# A nanobody on a helical face of a SpoVG family protein: worked variants

The target is a bacterial SpoVG family protein, and the binder is a nanobody, a single antibody domain that reads its target mainly through three loops, CDR1, CDR2 and CDR3. Every structure and outcome here is a model's computed prediction: likely, perhaps, but not confirmed by any measurement.

Target sequence: MNITEVHVRMNARGKLRAFASITIDGWFVVRGLKVIEKVTGDLFVAMPTRDDNGRDICHPVHQQGRAYLTERVLAAYETTARGARDRDRQPTEGAQPQADA

Starting binder sequence: EVQLAESGGGLVEPGGSLRLSCAASGRTDTIVSMGWGRQAPGKQRELVATIYVSGVKNYVDSVKGRFTISRDNAKNTVYLQMNSLKPEDTAVYYCNARALDGSGTAKSSWGQGTQVTVSS

Here is the predicted structure of the unmutated complex.
Amino acid sequence: MNITEVHVRMNARGKLRAFASITIDGWFVVRGLKVIEKVTGDLFVAMPTRDDNGRDICHPVHQQGRAYLTERVLAAYETTARGARDRDRQPTEGAQPQADA
Amino acid sequence: EVQLAESGGGLVEPGGSLRLSCAASGRTDTIVSMGWGRQAPGKQRELVATIYVSGVKNYVDSVKGRFTISRDNAKNTVYLQMNSLKPEDTAVYYCNARALDGSGTAKSSWGQGTQVTVSS
Repeated sequence: MNITEVHVRMNARGKLRAFASITIDGWFVVRGLKVIEKVTGDLFVAMPTRDDNGRDICHPVHQQGRAYLTERVLAAYETTARGARDRDRQPTEGAQPQADA
Repeated sequence: EVQLAESGGGLVEPGGSLRLSCAASGRTDTIVSMGWGRQAPGKQRELVATIYVSGVKNYVDSVKGRFTISRDNAKNTVYLQMNSLKPEDTAVYYCNARALDGSGTAKSSWGQGTQVTVSS
């Protein structure tokens, strides 16, 4: 299993830092992942959940798989966060909406 | 748990270079990223460079273009090549690893630190 794309949309408020989606093997997408900052400052990549009970819709089945998913999402998150800071420091033309993370 | 061992600090003149090394041991199979933080006297520790298992690298602006992080996955070792050093780079440099805990949180572990001093 290979995560072939990660898209991240930054969130400006609170402990929910970003939304993310992953593409698996170039043909299967999982949306609704979240990057959450714990009170310690440590980050957690949450799976998409059901609205009615908060249960994960999907999840890695072992720690190595969760580590792989987590590193891919956090790497994209930090890259996106740096790009967002650079755009804010250099006023530019109107930005496109970042809706599909 | 992950244990971290740093080396390579020292005293260098402005414009000089140093290379830091850090070896990880213990529970390395849940490592998400490794990196380097630094702490100057009276300041909070800041991450300055991060490398993910996939090879993606991130730097803070103040070191971009001067510092290069790299990783030897076979040895679970990361390196920080520091070029064009400035007095402002003077700090204790700590190796960092982020690894999953039982809840899936990427928790930081830190080494004991190695002193880097840049002065004429």

Residues are numbered sequentially along each chain as shown, not by an antibody scheme.

In the predicted starting pose, the binder sits mostly on helical target residues, from Q63 to D86, and its CDR3 also reaches a strand at D42 and L43. From CDR1, binder V32 rests on target T70 and E71. From CDR2, Y52 covers E71, L74 and A75 and hydrogen-bonds to E78, V53 and S54 hold E71, V56 touches A75, and the backbone of Y59 hydrogen-bonds to R82. From CDR3, R98 forms a salt bridge with E78, L100 packs against R66, A67 and T70, the backbone of D101 hydrogen-bonds to Q63, T105 lies against D42, and A106 pairs backbone to backbone with L43. One blemish is framework residue D61, which sits near D86, a like charge.

Each variant below is compared with the reference, meaning the best design so far.

## 1. Y52F

Does Y52F, in CDR2, weaken the interaction between the binder and the target?

Result: No, the interaction is predicted to tighten, by a large margin. Y52 lies over target E71, L74 and A75, with a hydrogen bond to E78. F52 keeps that footprint and swaps the hydrogen bond for simple packing against E78. Elsewhere, the backbone of binder S108 gains a hydrogen bond to D42. A likely reason is that a purely apolar ring suits the L74 and A75 surface better than one carrying a hydroxyl. Y52F becomes the reference.

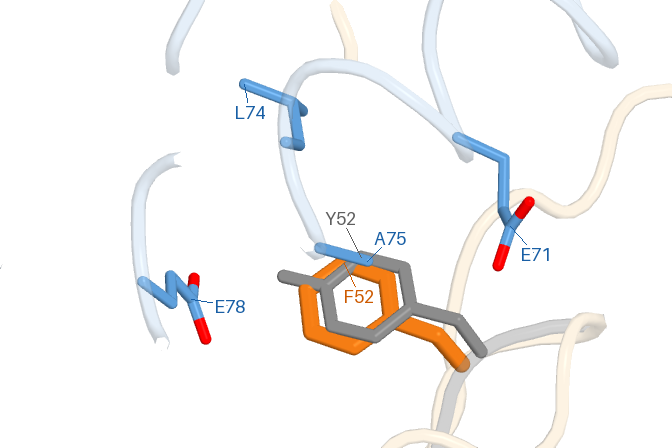
Close-up of Y52F, with the old side chain in gray, the new one in orange and target residues E71, L74, A75 and E78 in blue. In every panel, a dashed line is a polar contact in that particular model; the text follows the consensus of the predictions, so the two can differ.

## 2. R98Y + S108F

Explain how R98Y + S108F, both in CDR3, changes binding to the target.

Result: It is expected to erode binding badly. In the reference, R98 makes a salt bridge with target E78, and the backbone of S108 hydrogen-bonds to D42. The model cannot place the variant with any certainty, so its new contacts cannot be read. Tyrosine has no positive charge to offer E78, which probably contributes, but the share owed to S108F is unknown. The reference stays as it was.

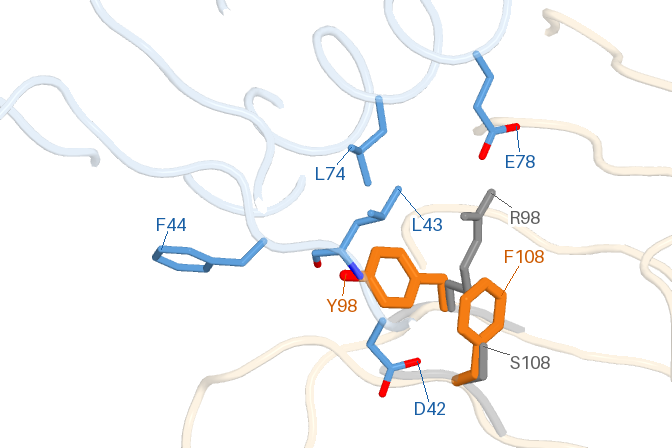
Close-up of R98Y and S108F, with the variant laid onto the earlier design's pose and target residues D42, L43, F44, L74 and E78 drawn.

## 3. T50H + V53H

Give me a call on T50H + V53H, two changes in CDR2: keep, cut, or indifferent?

Result: Cut; binding is predicted to worsen greatly. T50 has only marginal contact with target E78, and H50 gains a hydrogen bond to it. H53 does what V53 did, packing against E71 and hydrogen-bonding to it through the backbone. The one listed loss is remote: the S108 backbone no longer bonds to D42. These contacts do not account for so large a drop. The useful warning is that an added hydrogen bond need not mean a better binder. Y52F remains the reference.

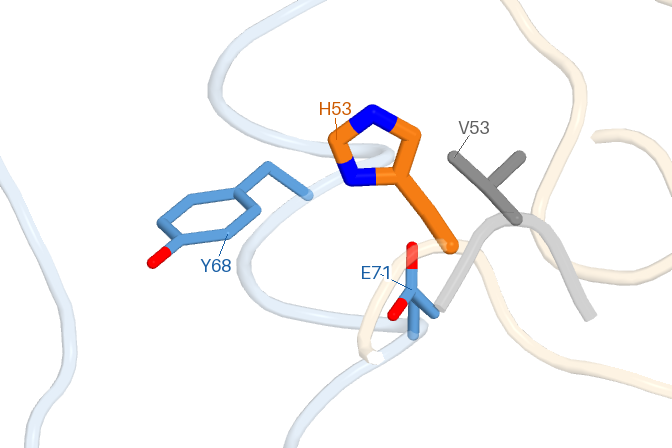
Close-up of V53H, with target residues Y68 and E71 drawn.

## 4. T30I + V32L

How would T30I + V32L, both in CDR1, change the binder's engagement with the target?

Result: It is predicted to leave engagement about unchanged. T30 only grazes target Q63 and A67, while I30 packs against Q63, Q64 and A67. L32 covers the same A67, T70 and E71 as V32. The backbone of D101 gains a hydrogen bond to Q63 and T105 gains one to K38, but the V53 backbone loses its bond to E71. The gains and the loss may roughly cancel. With no clear advantage, the pair is not carried forward.

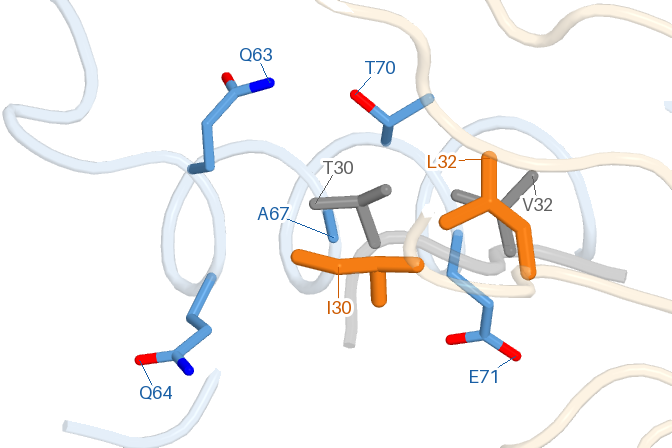
Close-up of T30I and V32L, with target residues Q63, Q64, A67, T70 and E71 drawn.

## 5. Y59S + G104V

Does binding survive Y59S, in CDR2, plus G104V, in CDR3, intact?

Result: No, it is predicted to weaken severely. Neither original residue does much in the reference: Y59 lies at the margin near target R82, and G104 is lightly in touch with F44 and R66. The variant has no dependable pose, so the contacts cannot show what fails. One possibility is that the loop at 104 has little room for a side chain where glycine has none, but the pair does not separate the two changes. The reference is kept.

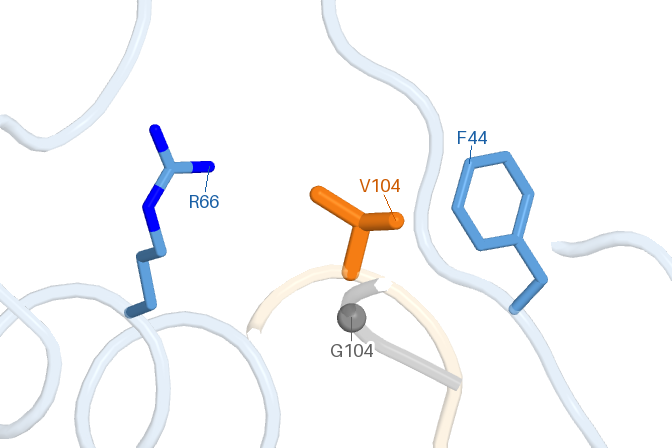
Close-up of G104V, with target residues F44 and R66 drawn.

## 6. S54R + Y59W

quick q: does S54R + Y59W, both in CDR2, make the binder bind the target better?

Result: No, it is predicted to bind far worse. S54 is a small residue with a double hold on target E71, one hydrogen bond through its backbone and another through its side chain. Y59 again has only light contact with R82. The variant's placement is unreliable. Arginine's charge should attract E71, so its bulk at this close contact is the likelier problem, though Y59W may share the blame. Nothing is carried forward.

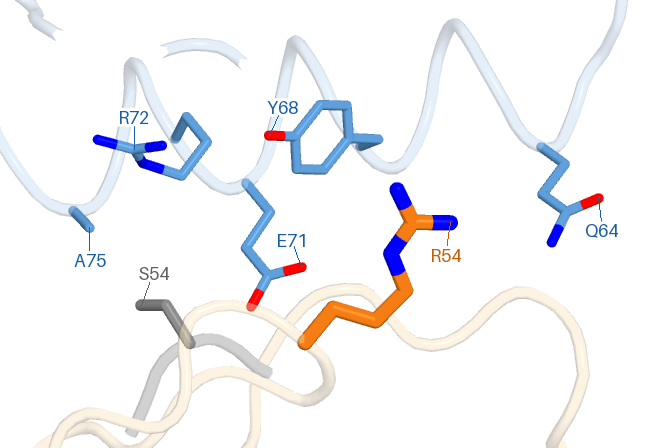
Close-up of S54R, with target residues Q64, Y68, E71, R72 and A75 drawn.

## 7. V56P + N58L

Does V56P + N58L, both in CDR2, weaken the interaction between the binder and the target?

Result: No, the interaction is predicted to tighten, by a plain margin. P56 gives up some ground, touching target A75 and T79 only lightly where V56 packed against A75. L58 goes the other way: N58 skimmed E78, T79 and R82, and leucine packs firmly against E78 and R82. The added apolar contact at 58 may be what helps, but the changes came together. Both join Y52F in the new reference.

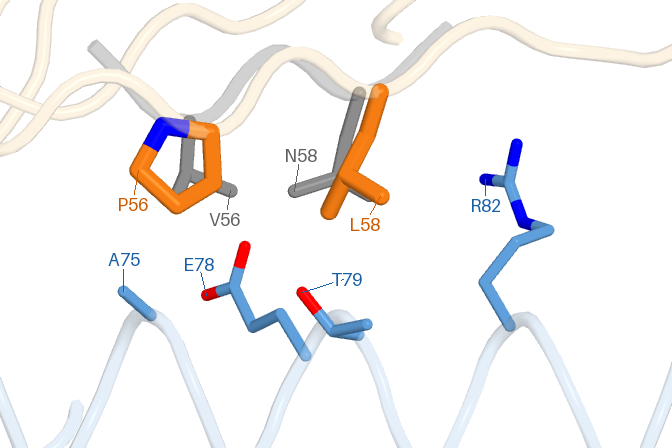
Close-up of V56P and N58L, with target residues A75, E78, T79 and R82 drawn.

## 8. D29S + L100Y

Explain how D29S, in CDR1, plus L100Y, in CDR3, changes binding to the target.

Result: It is expected to erode binding heavily. D29 lies near target Q64 and A67 without gripping them, while L100 packs against R66, A67 and T70. No trustworthy pose emerges for the variant. Tyrosine is larger and more polar than leucine, and may not fit the place L100 fills, though D29S is not cleared. The reference is unchanged.

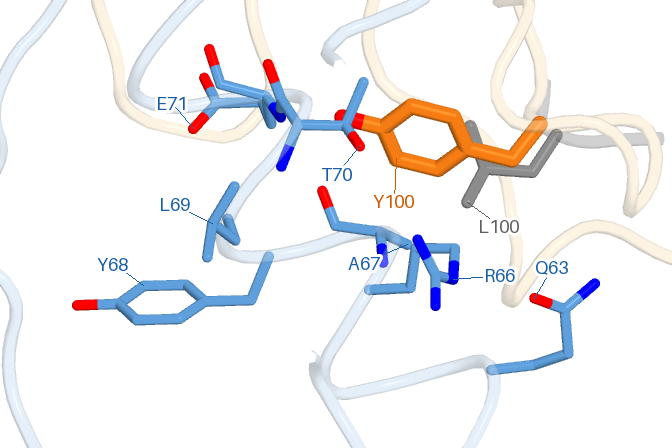
Close-up of L100Y, with the variant laid onto the earlier design's pose and target residues Q63, R66, A67, Y68, L69, T70 and E71 drawn.

## 9. S54D

Give me a call on S54D, a single change in CDR2: keep, cut, or indifferent?

Result: Cut; binding is predicted to worsen greatly. S54 holds target E71 through both backbone and side chain, and the model finds no settled position for D54. Aspartate is bulkier than serine and brings a negative charge up to a glutamate, so crowding and repulsion are both plausible. Since this change stands alone, the predicted loss belongs to it. S54 stays in the reference.

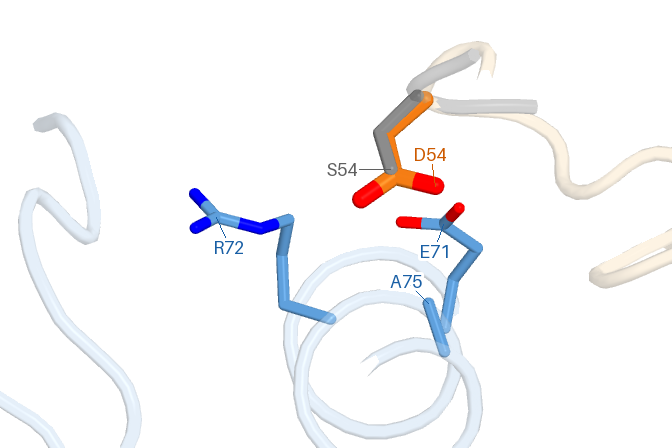
Close-up of S54D, with the variant laid onto the earlier design's pose and target residues E71, R72 and A75 drawn.

## 10. V32N + D101N

How would V32N, in CDR1, plus D101N, in CDR3, change the binder's engagement with the target?

Result: It is predicted to weaken engagement severely. V32 packs against target A67, T70 and E71, and D101 is in slight contact with Q63. The variant's pose is too uncertain to interpret. Asparagine is a polar replacement for an apolar contact at 32, a reasonable suspect, but the pair leaves the role of D101N open. The reference does not move.

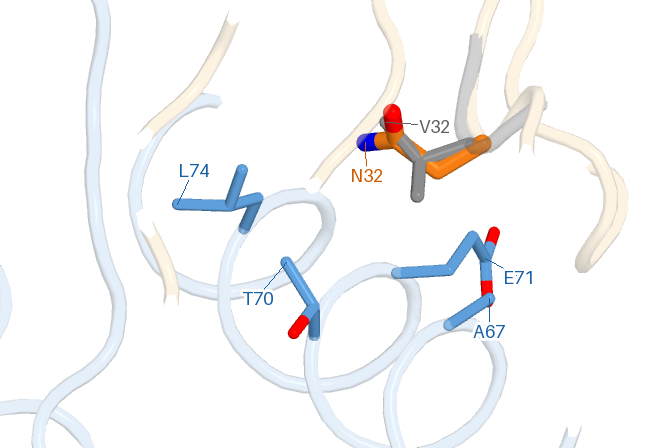
Close-up of V32N, with the variant laid onto the earlier design's pose and target residues A67, T70, E71 and L74 drawn.

## 11. D101S

Does binding survive D101S, in CDR3, intact?

Result: No, it is predicted to weaken severely. D101 has only a light touch on target Q63, yet with S101 the whole pose shifts and the residue keeps no lasting contact with the target. The loss of so small a contact does not explain the size of the effect. The aspartate's charge may matter within the binder itself, but the contacts cannot show that. D101 is retained.

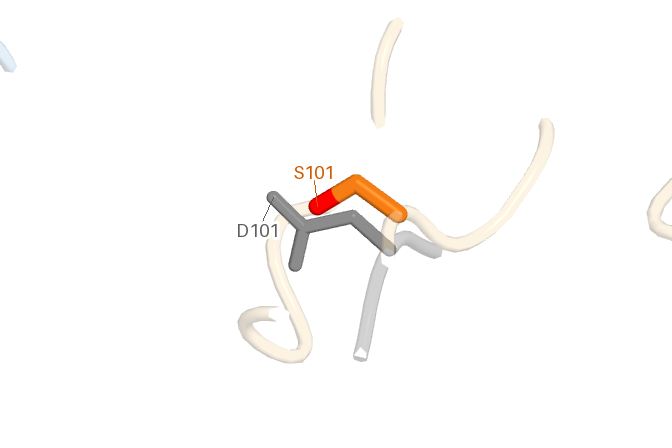
Close-up of D101S, where no target residue is close enough to be drawn.

## 12. R98S + S103G

quick q: does R98S + S103G, both in CDR3, make the binder bind the target better?

Result: No, it is predicted to bind far worse. R98 has a salt bridge with target E78, and S98 is left without a stable partner. Residue 103 grazes F44 before and after. V32 also loses its packing on T70, and F52 its packing on E71. The missing charge pair is the most visible loss, and serine is too short and uncharged to replace it. The reference carries on with R98.

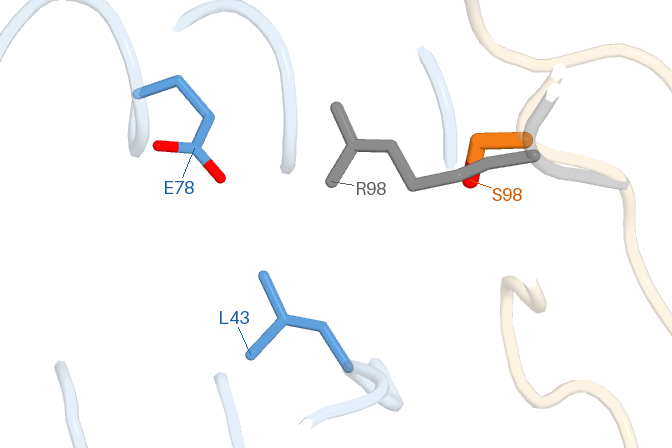
Close-up of R98S, with target residues L43 and E78 drawn.

## 13. F52R + A106W

Does F52R, in CDR2, plus A106W, in CDR3, weaken the interaction between the binder and the target?

Result: Yes, it is predicted to weaken the interaction greatly. F52 packs against target E71, L74, A75 and E78, and A106 pairs with L43 through the backbone. The variant cannot be positioned reliably. Arginine would bring a charge to the apolar L74 and A75, a likely cost even with glutamates nearby, but tryptophan's bulk at 106 could also be responsible. Both changes are dropped.

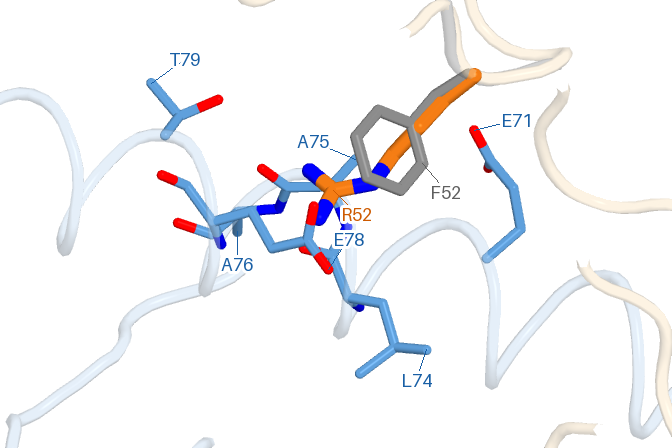
Close-up of F52R, with the variant laid onto the earlier design's pose and target residues E71, L74, A75, A76, E78 and T79 drawn.

## 14. S54N + S103A

Explain how S54N, in CDR2, plus S103A, in CDR3, changes binding to the target.

Result: It is expected to erode binding badly. S54 again supplies paired hydrogen bonds to target E71, while S103 only brushes F44. The variant yields no firm pose. Asparagine is uncharged, so repulsion from E71 is not the issue; its greater size than serine may be, although S103A is a second unknown. The reference holds.

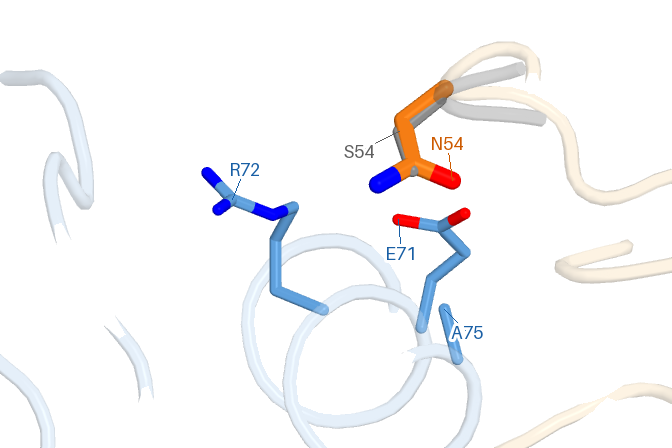
Close-up of S54N, with the variant laid onto the earlier design's pose and target residues E71, R72 and A75 drawn.

## 15. T30L + P56V

Give me a call on T30L, in CDR1, plus P56V, in CDR2: keep, cut, or indifferent?

Result: Keep; binding is predicted to improve, by a plain margin. T30 packs against target Q63 and A67 in this reference, and L30 packs against Q63 and Q64. V56 restores the packing on A75 that proline had reduced. D29 also gains a hydrogen bond to Q64. Greater apolar contact from both side chains is a fair explanation, with the credit undivided. Both changes enter the reference, returning position 56 to its starting valine.

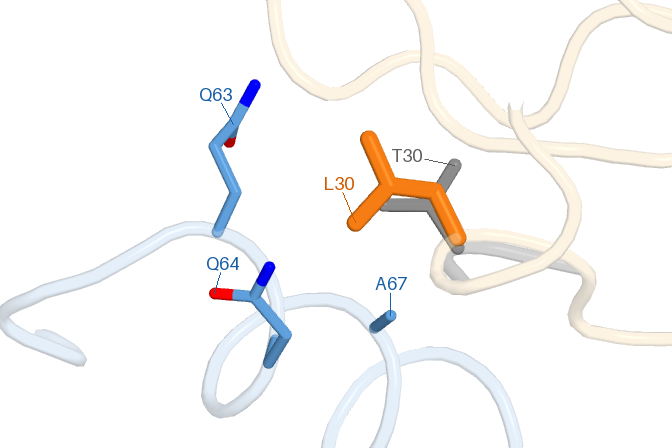
Close-up of T30L, with target residues Q63, Q64 and A67 drawn.

## 16. V32Y + S103Y

How would V32Y, in CDR1, plus S103Y, in CDR3, change the binder's engagement with the target?

Result: It is predicted to weaken engagement severely. V32 is packed against target A67, T70 and E71, and S103 lies loosely by F44. The variant's pose is unresolved. Tyrosine is much larger than either residue it replaces, so crowding is a reasonable guess, but at which position cannot be told. V32 and S103 both stay.

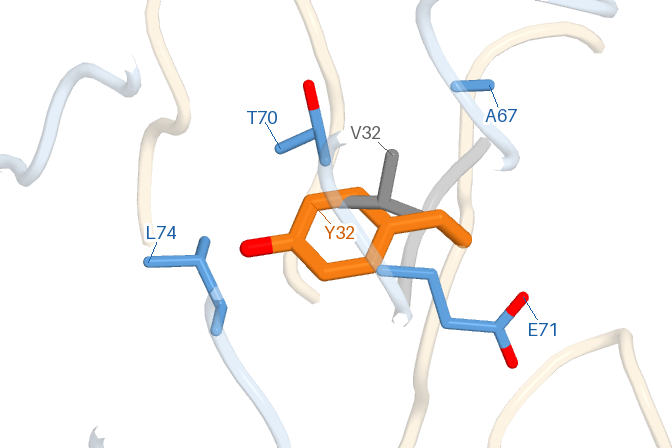
Close-up of V32Y, with target residues A67, T70, E71 and L74 drawn.

## 17. R98K + L100N

Does binding survive R98K + L100N, both in CDR3, intact?

Result: No, it is predicted to weaken severely. K98 keeps the positive charge but forms its salt bridge with target E71 instead of E78. N100 leaves R66, A67 and T70 and packs against T79. The pose shifts, and L30 loses Q64, T105 loses D42, and the S108 backbone loses its bond to D42. Replacing apolar leucine with polar asparagine probably hurts, but R98K is not separated from it. The reference from T30L + P56V is therefore the overall best.

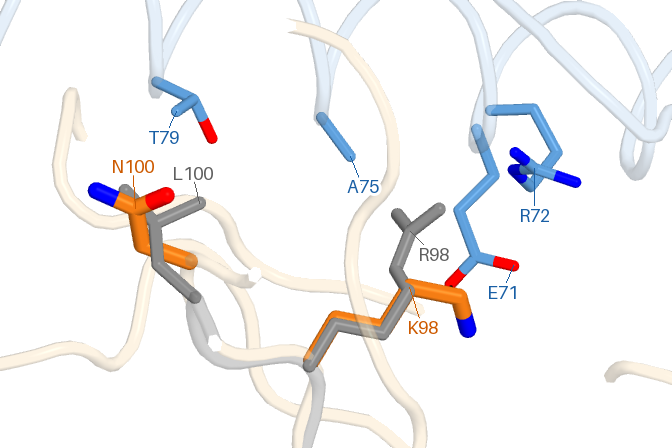
Close-up of R98K and L100N, with the old binder laid onto the new pose and target residues E71, R72, A75 and T79 drawn.

## The final design

Final binder sequence: EVQLAESGGGLVEPGGSLRLSCAASGRTDLIVSMGWGRQAPGKQRELVATIFVSGVKLYVDSVKGRFTISRDNAKNTVYLQMNSLKPEDTAVYYCNARALDGSGTAKSSWGQGTQVTVSS

It differs from the start by T30L, Y52F and N58L, and is predicted to bind far better.

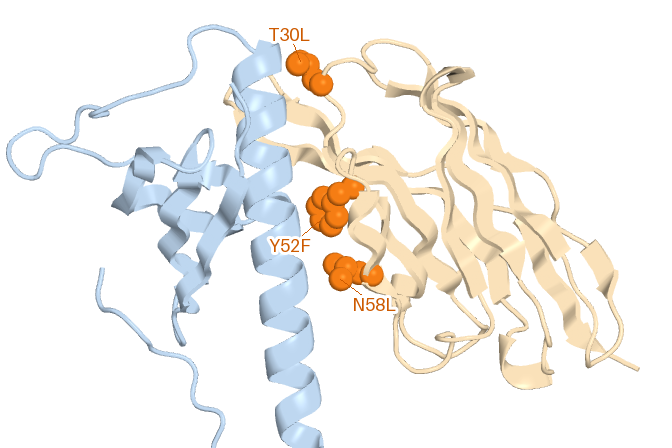
The whole final complex, with the target in pale blue, the binder in pale orange and the side chains that differ from the start as orange spheres.

## What this target wants from a binder

The predictions favor an apolar CDR1 and CDR2 surface against the target's helical face. Position 52 favors an aromatic ring without a hydroxyl, over L74 and A75. Leucine at 58, against E78, and at 30, against Q63 and Q64, both appear in improved designs, though each arrived with a change at 56. Valine at 56 packs better on A75 than proline. At 32, valine works and leucine seems tolerated, while the pairs containing asparagine or tyrosine fail.

Two polar anchors deserve protection. Serine at 54 holds E71; aspartate alone fails there, and arginine and asparagine fail in pairs, so small size appears to matter. Arginine at 98 pairs with E78, and no variant lacking it holds up, though each also carried another change.

In CDR3, the predictions favor leucine at 100 and aspartate at 101, the latter for reasons its contacts do not reveal. They also favor leaving A106 and S108 alone, where the backbone meets L43 and D42. Best avoided are bulk at 54, a charge at 52, and trading an established contact for a new hydrogen bond elsewhere.